Tuning a nanobody against a YgiT-type zinc finger protein

One glutamate stands out on the surface of this target, a YgiT-type zinc finger protein from an Anaerolineales bacterium. It projects from a helix, and the starting nanobody gathers its CDR3 loop around it with hydrogen bonds. Next door, CDR2 pairs backbone to backbone with a target strand.

The target sequence is: MKDERDICPTCGSEMTDKIIDYSDWNDGHLLVVRDVPVRECQAGGHRFFSARVARALERLFELDRQRKLEPIETMEVPVVKLELVA

The starting nanobody is: QVQLVESGGGLVQAGGSLRLSCAASGRTSSINVMGWFRQAPGKEREIVGAIKLGRNILYYADSVRGRVTISRDYAQNTVYLQMNSLKPEDTAVYYCAADTGGLGFGLLTESYYDYWGQGTQVTVSS

Folding the sequences together gives this model.
């Protein structure tokens, strides 16, 4: 009998474990979190956080807002304006 | 400013299904996460599930996993909670909430969600 965790609750396809980079804006800057475990379905592209992972992300983003997070590296990110030509 | 309105609650027999809707209006482009919460009588409010908009990343609480699905109607700014195989323990007021980043980075923790709907009652009879 298959474990419920092996089947995507949204689309019914098979789930696998993956490690991803998660990035998002936080308090006016981009925060990139490496090595985030997710469960990903093969057919539908759905990704699921465990409660443990979700709470860890909440804590990291809060520490970053408080300027208490020590980054392991930084990235140069080009910032450009869209210029529209008449 | 975001306004959220839940609908679709009601009375249903155990084993039945119900679909809740959360219609968002106002500055909806600022919404990062939509969460569904519930509060049963005499209990603290708890997360049911959440969706990170734009990334299609989901969370479902263990108590409802396999029985609920969160989906989105992008054109209507509406998020749904489909609930199947309902149990009397699912009886609660269900709330839709939005995280726009104003109070933190919300996924599970309700205090980081900055906008809330009024709630809709779901009652599951034996």
């Amino acid at each position: 009998m298959k474990d419920e965790r092996d089947i995507c609750p949204t689309c019914g396809s098979e789930m696998t474990d993956k490690i991803i980079d998660y990035s998002d804006w936080n308090d006016g800057h981009l925060l990139v979190v490496r090595d985030v475990p997710v469960r990903e379905c093969q057919a539908g592209g759905h990704r699921f956080f465990s409660a443990r992972v979700a709470r860890a992300l909440e804590r990291l983003f809060e520490l970053d807002r408080q300027r208490k997070l020590e980054p392991i590296e930084t990235m140069e990110v080009p910032v450009v304006k869209l210029e529209l030509v008449a | 400013q975001v306004q959220l309105v839940e609908s679709g609650g009601g009375l249903v027999q155990a084993g039945g299904s119900l679909r809740l809707s959360c219609a968002a209006s106002g500055r909806t482009s600022s919404i990062n996460v939509m969460g569904w919460f519930r509060q049963a009588p005499g209990k603290e409010r708890e997360i049911v599930g959440a969706i990170k908009l734009g990334r299609n990343i989901l969370y479902y609480a263990d108590s409802v996993r396999g029985r609920v699905t969160i989906s989105r109607d992008y054109a209507q700014n509406t998020v749904y909670l489909q609930m199947n195989s309902l149990k009397p323990e699912d009886t609660a007021v269900y709330y839709c909430a939005a995280d726009t980043g104003g109070l933190g980075f919300g996924l599970l923790t309700e205090s980081y969600y900055d906008y809330w709907g009024q709630g809709t009652q779901v009652t599951v009879s034996s």

Residues are numbered sequentially along each chain, not by an antibody scheme, which makes that glutamate the target's Glu58. Each step tries one swap on the current lead, the best design so far. All structures and effects here come from comparing computed models, not from measurements.

The first step is G104Y, at a CDR3 glycine that only grazes the target's Arg65. In the model, this likely makes the nanobody a looser binder than the current lead. The tyrosine rests against that arginine, but the binder's Gly101 loses its backbone hydrogen bond to it. The loop may need glycine's small size or flexibility here.

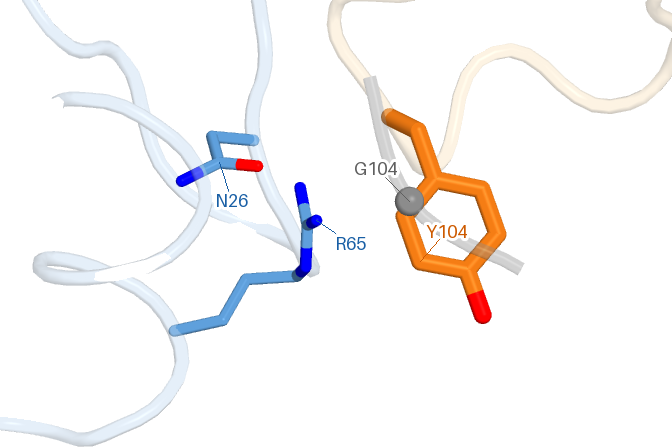
G104Y, with the old residue in gray, the new one in orange and the target's Asn26 and Arg65 in blue. Here and below, any dashes link polar atoms that lie close in one sampled model; the text counts only contacts that most of the models share.

L107H changes a CDR3 leucine that nestles among the target's Phe49, Ala54, Leu57 and Glu58, with a backbone hydrogen bond to the glutamate. The prediction is that this variant probably binds far less strongly. Its placement on the target is too uncertain to read contacts from, but a polar ring plausibly suits this mostly greasy patch poorly.

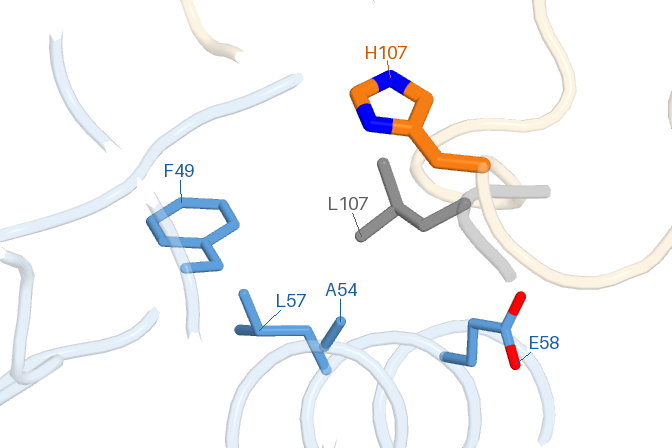
L107H with the target's Phe49, Ala54, Leu57 and Glu58.

One position along, L108Q replaces a leucine lying against Ala51, Ala54 and Arg55 of the target helix. If we introduce it, what we expect to see is much looser binding. Glutamine still reaches the arginine and keeps the backbone bond to the target's Glu58, but leaves both alanines. Their methyl groups offer an amide no bonding partner, which may explain the cost.

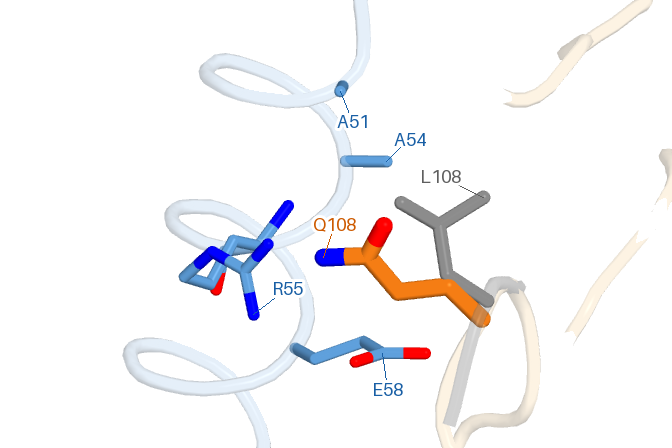
L108Q beside the target's Ala51, Ala54, Arg55 and Glu58.

L107M returns to the leucine seated by the target's Phe49, Ala54 and Leu57. With this swap, the modelled binder may well hold the target just as before. Methionine gives up Leu57 but keeps Phe49, Ala54 and the backbone bond to Glu58, suggesting that another nonpolar chain can do the job. The current lead keeps its leucine.

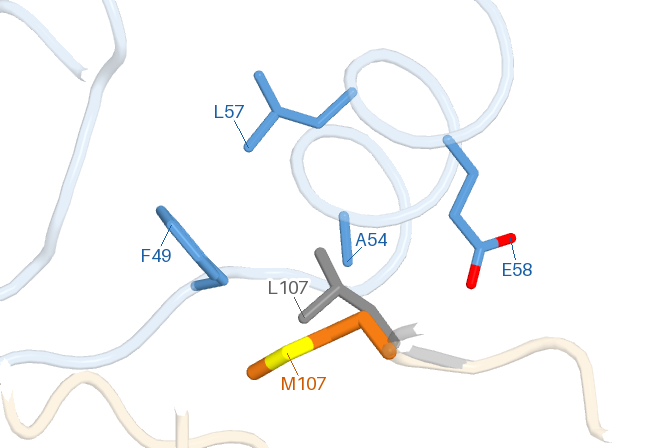
L107M among the target's Phe49, Ala54, Leu57 and Glu58.

G106P puts proline in place of a CDR3 glycine that brushes the target's Glu58. This variant is predicted to be a weaker binder than the current lead. Proline makes no more contact than glycine did, while bonds shift elsewhere: the binder's Asn56 gains one to the target's Arg47, and its Gly101 loses one to the target's Arg65. The rigid ring may force an awkward loop shape.

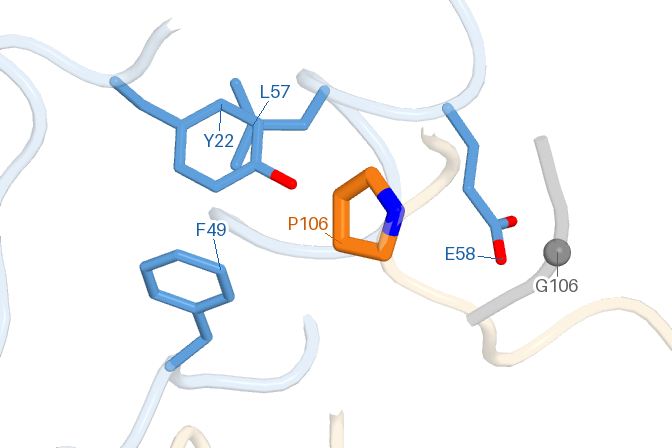
G106P near the target's Tyr22, Phe49, Leu57 and Glu58, with the old binder laid onto the new pose.

T109R alters a CDR3 threonine that hydrogen-bonds to the target's Glu58 through both backbone and side chain. The swap likely makes for a looser binder than the current lead, according to the model. Arginine keeps the backbone bond and leans on the glutamate without forming a salt bridge. An opposite charge apparently cannot replace a well-placed hydroxyl.

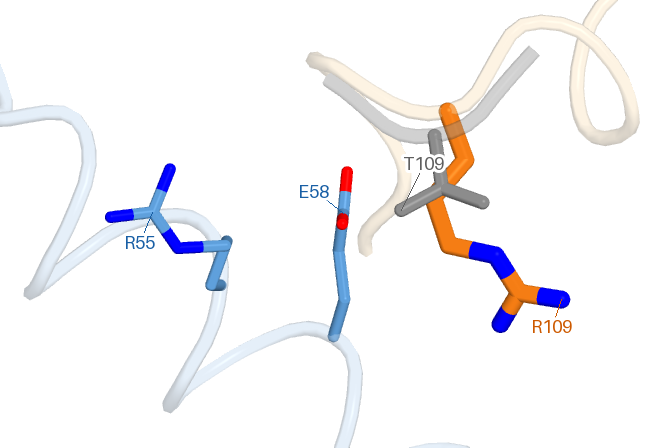
T109R beside the target's Arg55 and Glu58.

Over in CDR2, L58I changes a leucine that touches the target's His46 and Phe48 while its backbone pairs with Arg47 and Phe49. The modelled variant probably binds about as strongly as the current lead. Isoleucine loses His46 but preserves Phe48 and the strand pairing, which seems to be enough. The swap is not kept.

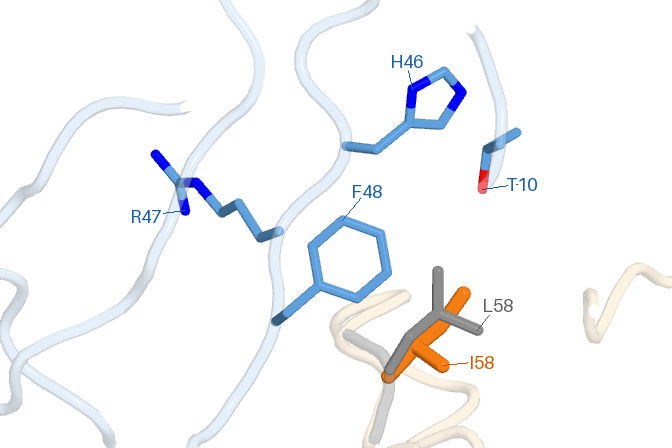
L58I with the target's Thr10, His46, Arg47 and Phe48.

L58F puts an aromatic ring in place of that same leucine, beside the target's His46 and Phe48. If we introduce it, what we see is tighter predicted binding. Phenylalanine retains both neighbours and the strand pairing, and the binder's Thr69 gains a hydrogen bond to the backbone of the target's Pro9. A broad, flat side chain may fit the neighbouring rings more snugly. This variant becomes the current lead.

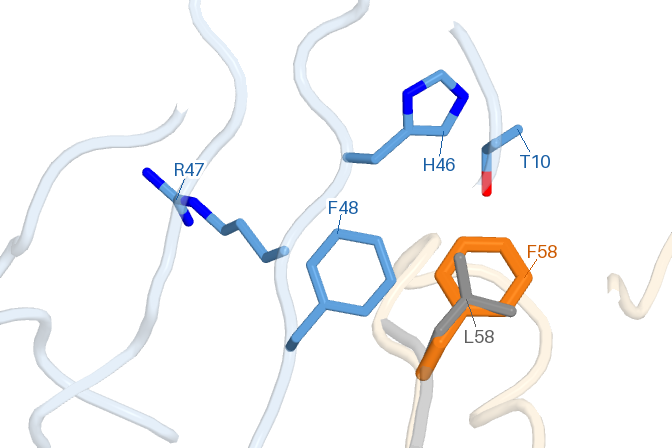
L58F with the target's Thr10, His46, Arg47 and Phe48.

T109Y revisits the threonine whose hydroxyl bonds to the target's Glu58. With it, the binder may well bind less avidly, the model suggests. Tyrosine lies against the target's Arg55 and Glu58 and keeps the backbone bond, but the side-chain bond disappears. As with arginine, extra bulk seems poor compensation.

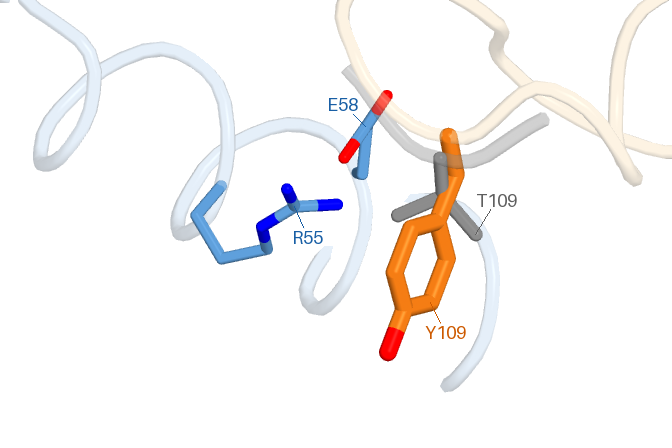
T109Y beside the target's Arg55 and Glu58.

I57T shrinks a CDR2 isoleucine that, in the current lead, touches the target's Tyr22, Arg47, Phe48 and Phe49. The variant is essentially no different in predicted binding. Threonine holds only Arg47 and Phe49, but the binder's Asn56 now meets the target's His46 and pairs with Arg47, perhaps offsetting the loss. Isoleucine stays.

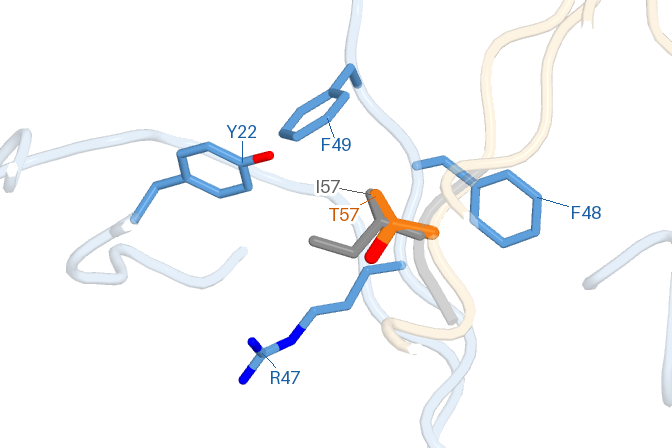
I57T among the target's Tyr22, Arg47, Phe48 and Phe49.

G101D adds a negative charge at a CDR3 glycine whose backbone bonds to the target's Arg65. This likely leaves the modelled binder neither tighter nor looser. The aspartate finds no lasting partner and the backbone bond goes, amid gains and losses elsewhere. That bond may therefore be dispensable. The current lead is unchanged.

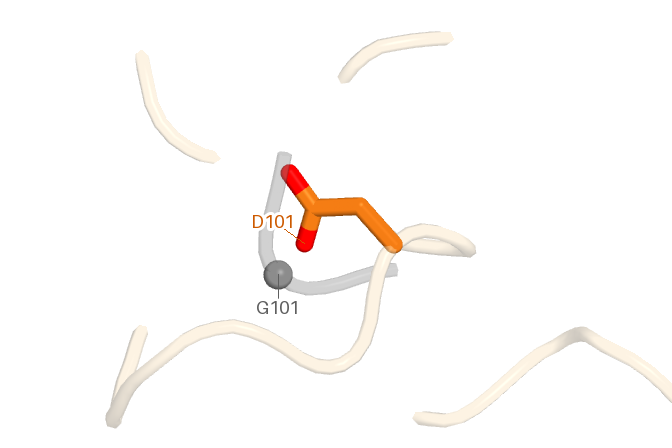
G101D, with no target residue near enough to be drawn.

R55K swaps a CDR2 arginine that touches the target's Tyr22, bonds to the backbone of Ser23 and forms a salt bridge with Asp24. By the prediction, this variant probably binds more strongly. Lysine keeps the Tyr22 and Ser23 interactions and rests against Asp24 without the salt bridge. The binder's Asn56 also pairs with the target's Arg47, and its Phe105 reaches the target's Asp24, though its Gly101 bond is lost. The slimmer side chain may let CDR2 settle better. R55K joins L58F in the current lead.

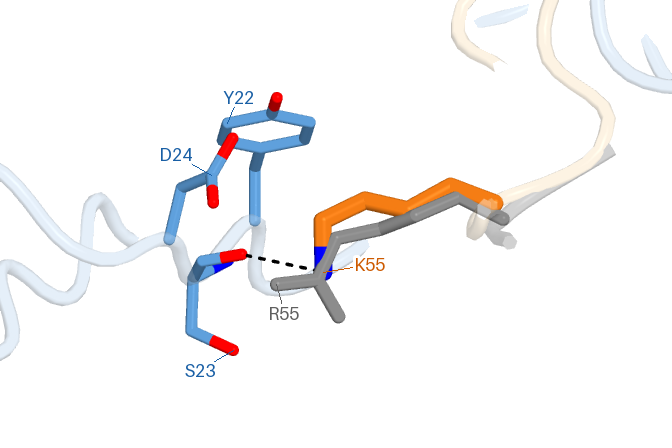
R55K beside the target's Tyr22, Ser23 and Asp24.

Y59F removes the hydroxyl from a CDR2 tyrosine lying over the target's Ser50 and Ala51. If we introduce it, we can expect steady binding. Phenylalanine covers the same residues, so the ring presumably does the work. The current lead retains tyrosine.

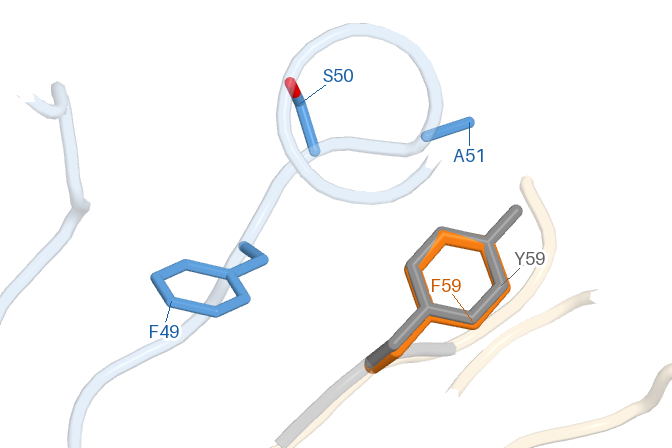
Y59F with the target's Phe49, Ser50 and Ala51.

F105I replaces the CDR3 ring that spans the target's Tyr22 and Asp24 on a strand and Leu57, Glu58 and Phe61 on the helix. With this swap, the modelled binder may well grip the target less avidly. Isoleucine keeps all but Asp24, while the binder's Leu107 no longer presses on the target's Ala54 and Glu58. The larger ring probably fills this aromatic-lined space better.

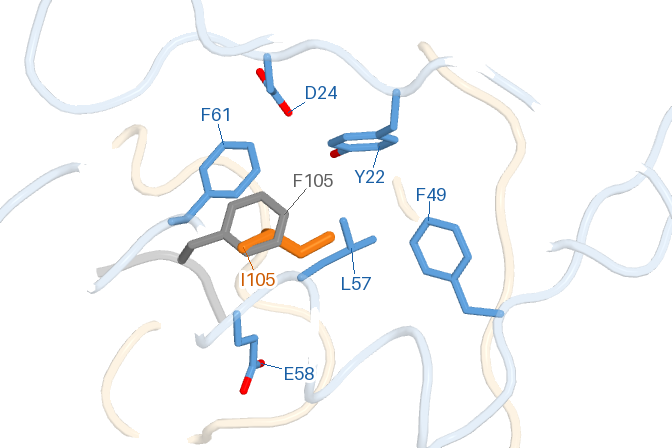
F105I among the target's Tyr22, Asp24, Leu57, Glu58 and Phe61.

G106A adds a methyl group to the glycine skimming the target's Glu58. The variant is computed to be much like the current lead in binding, and is not adopted. Alanine hardly engages the glutamate, and no other contacts change. Proline's trouble thus seems to come from its ring, since a small side chain is tolerated.

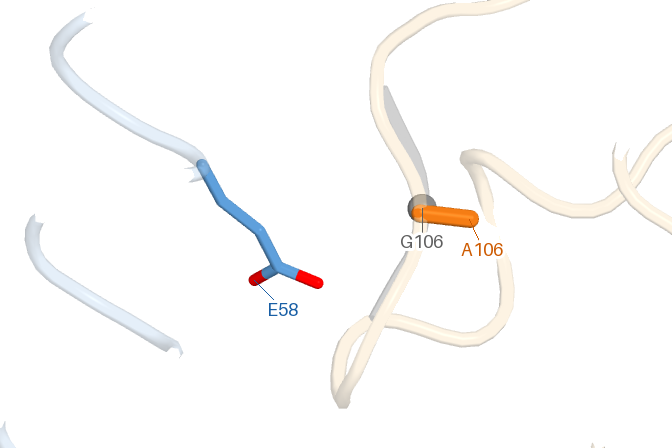
G106A beside the target's Glu58.

G104W puts tryptophan at the glycine just within reach of the target's Arg65. In the model, this likely makes a looser binder than the current lead. The ring lies on the arginine, but the binder's Phe105 and Leu107 each shed some contact. As with tyrosine, a new contact appears to come at the expense of the surrounding loop.

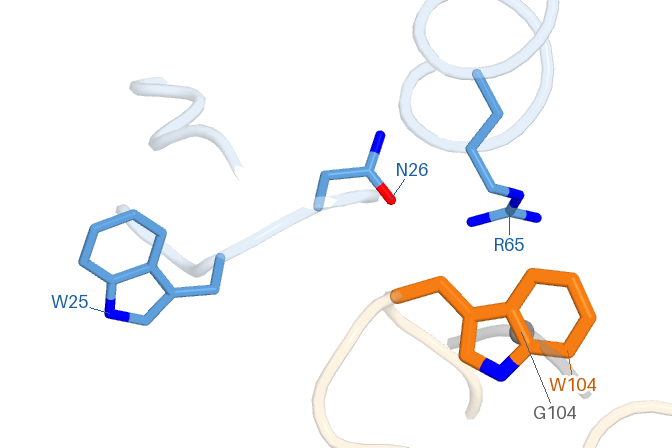
G104W near the target's Trp25, Asn26 and Arg65, with the old binder laid onto the new pose.

G104E tries an acidic side chain at the same glycine, near the target's Arg65. The modelled variant probably binds less strongly. Glutamate forms no salt bridge and only brushes the target's Trp25 and Asn26, while the binder's Phe105 and Leu107 lose the same contacts as with tryptophan. Aromatic and acidic replacements alike point to a loop that prefers glycine here.

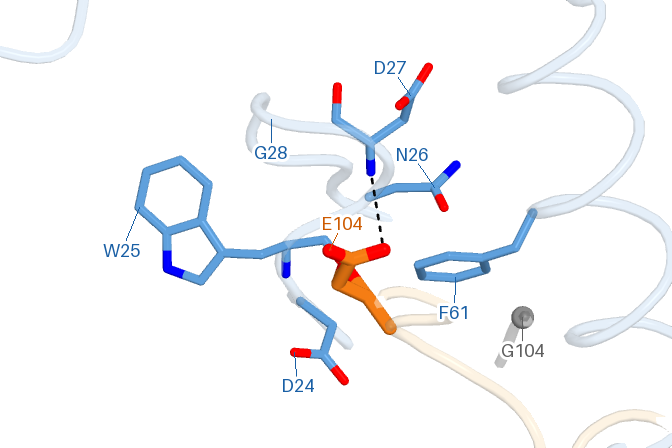
G104E near the target's Asp24, Trp25, Asn26 and Phe61, with the old binder laid onto the new pose.

L107N puts a similarly sized amide in place of the leucine contacting the target's Phe49, Ala54, Leu57 and Glu58. If we introduce it, what we see is far looser predicted binding. Only the backbone bond to Glu58 survives, and the binder's Leu108 slips off the target's Ala51. Alongside histidine and methionine, this suggests that the position needs to be nonpolar.

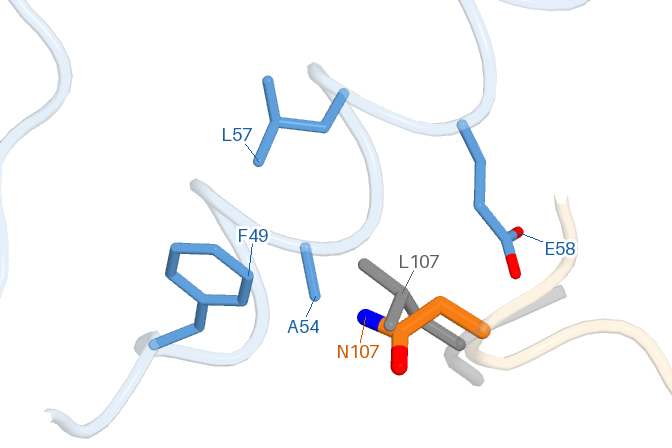
L107N with the target's Phe49, Ala54, Leu57 and Glu58.

L108V shortens the leucine covering the target's Ala51, Ala54 and Arg55. With it, the modelled binder may well bind just as before, so the current lead stands. Valine keeps only Ala54 and the backbone bond to the target's Glu58, and some CDR2 contacts fade. Those losses do not explain an even result, but the contrast with glutamine hints that nonpolar cover for Ala54 matters most.

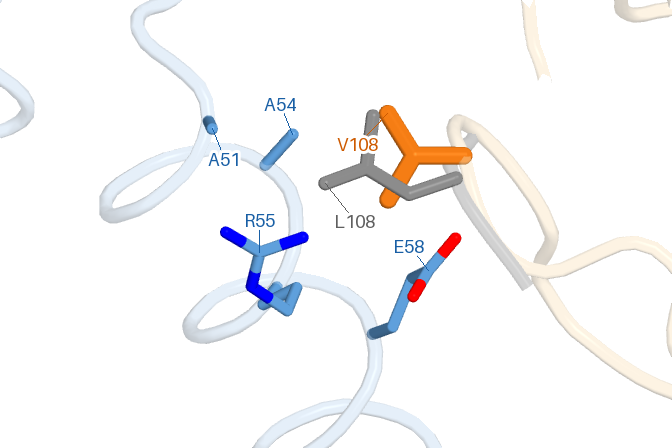
L108V beside the target's Ala51, Ala54, Arg55 and Glu58.

The best design overall is R55K/L58F, with both swaps in CDR2. It is predicted to bind more tightly than the starting nanobody, with moderate confidence in the modelled interface.

Its sequence is: QVQLVESGGGLVQAGGSLRLSCAASGRTSSINVMGWFRQAPGKEREIVGAIKLGKNIFYYADSVRGRVTISRDYAQNTVYLQMNSLKPEDTAVYYCAADTGGLGFGLLTESYYDYWGQGTQVTVSS

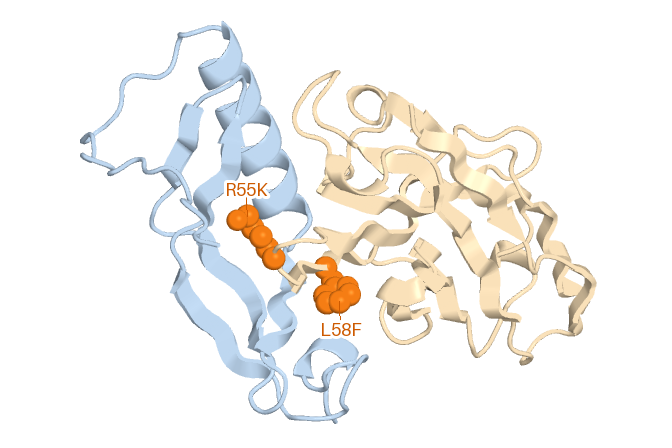
The whole final complex, with the target pale blue, the binder pale orange and the R55K/L58F side chains as orange spheres.

The predictions favor a binder that holds both the target's strands and its helix. In CDR2, that means backbone pairing with the target's Arg47 and Phe49, phenylalanine at binder position 58 against the target's His46 and Phe48, and lysine at position 55 by the target's Tyr22 and Asp24. The binder's Lys52, never varied, supplies a salt bridge to that aspartate. Positions 57 and 59 tolerate threonine and phenylalanine, respectively.

In CDR3, the predictions favor an aromatic ring at 105, leucine or methionine at 107, leucine or valine at 108, and threonine at 109, whose hydroxyl joins the loop's backbone in holding the target's Glu58. They argue against large side chains in place of the binder's Gly104 or Thr109, against proline at 106, and most strongly against polar residues at 107 and 108, where the binder covers the nonpolar face of the target helix.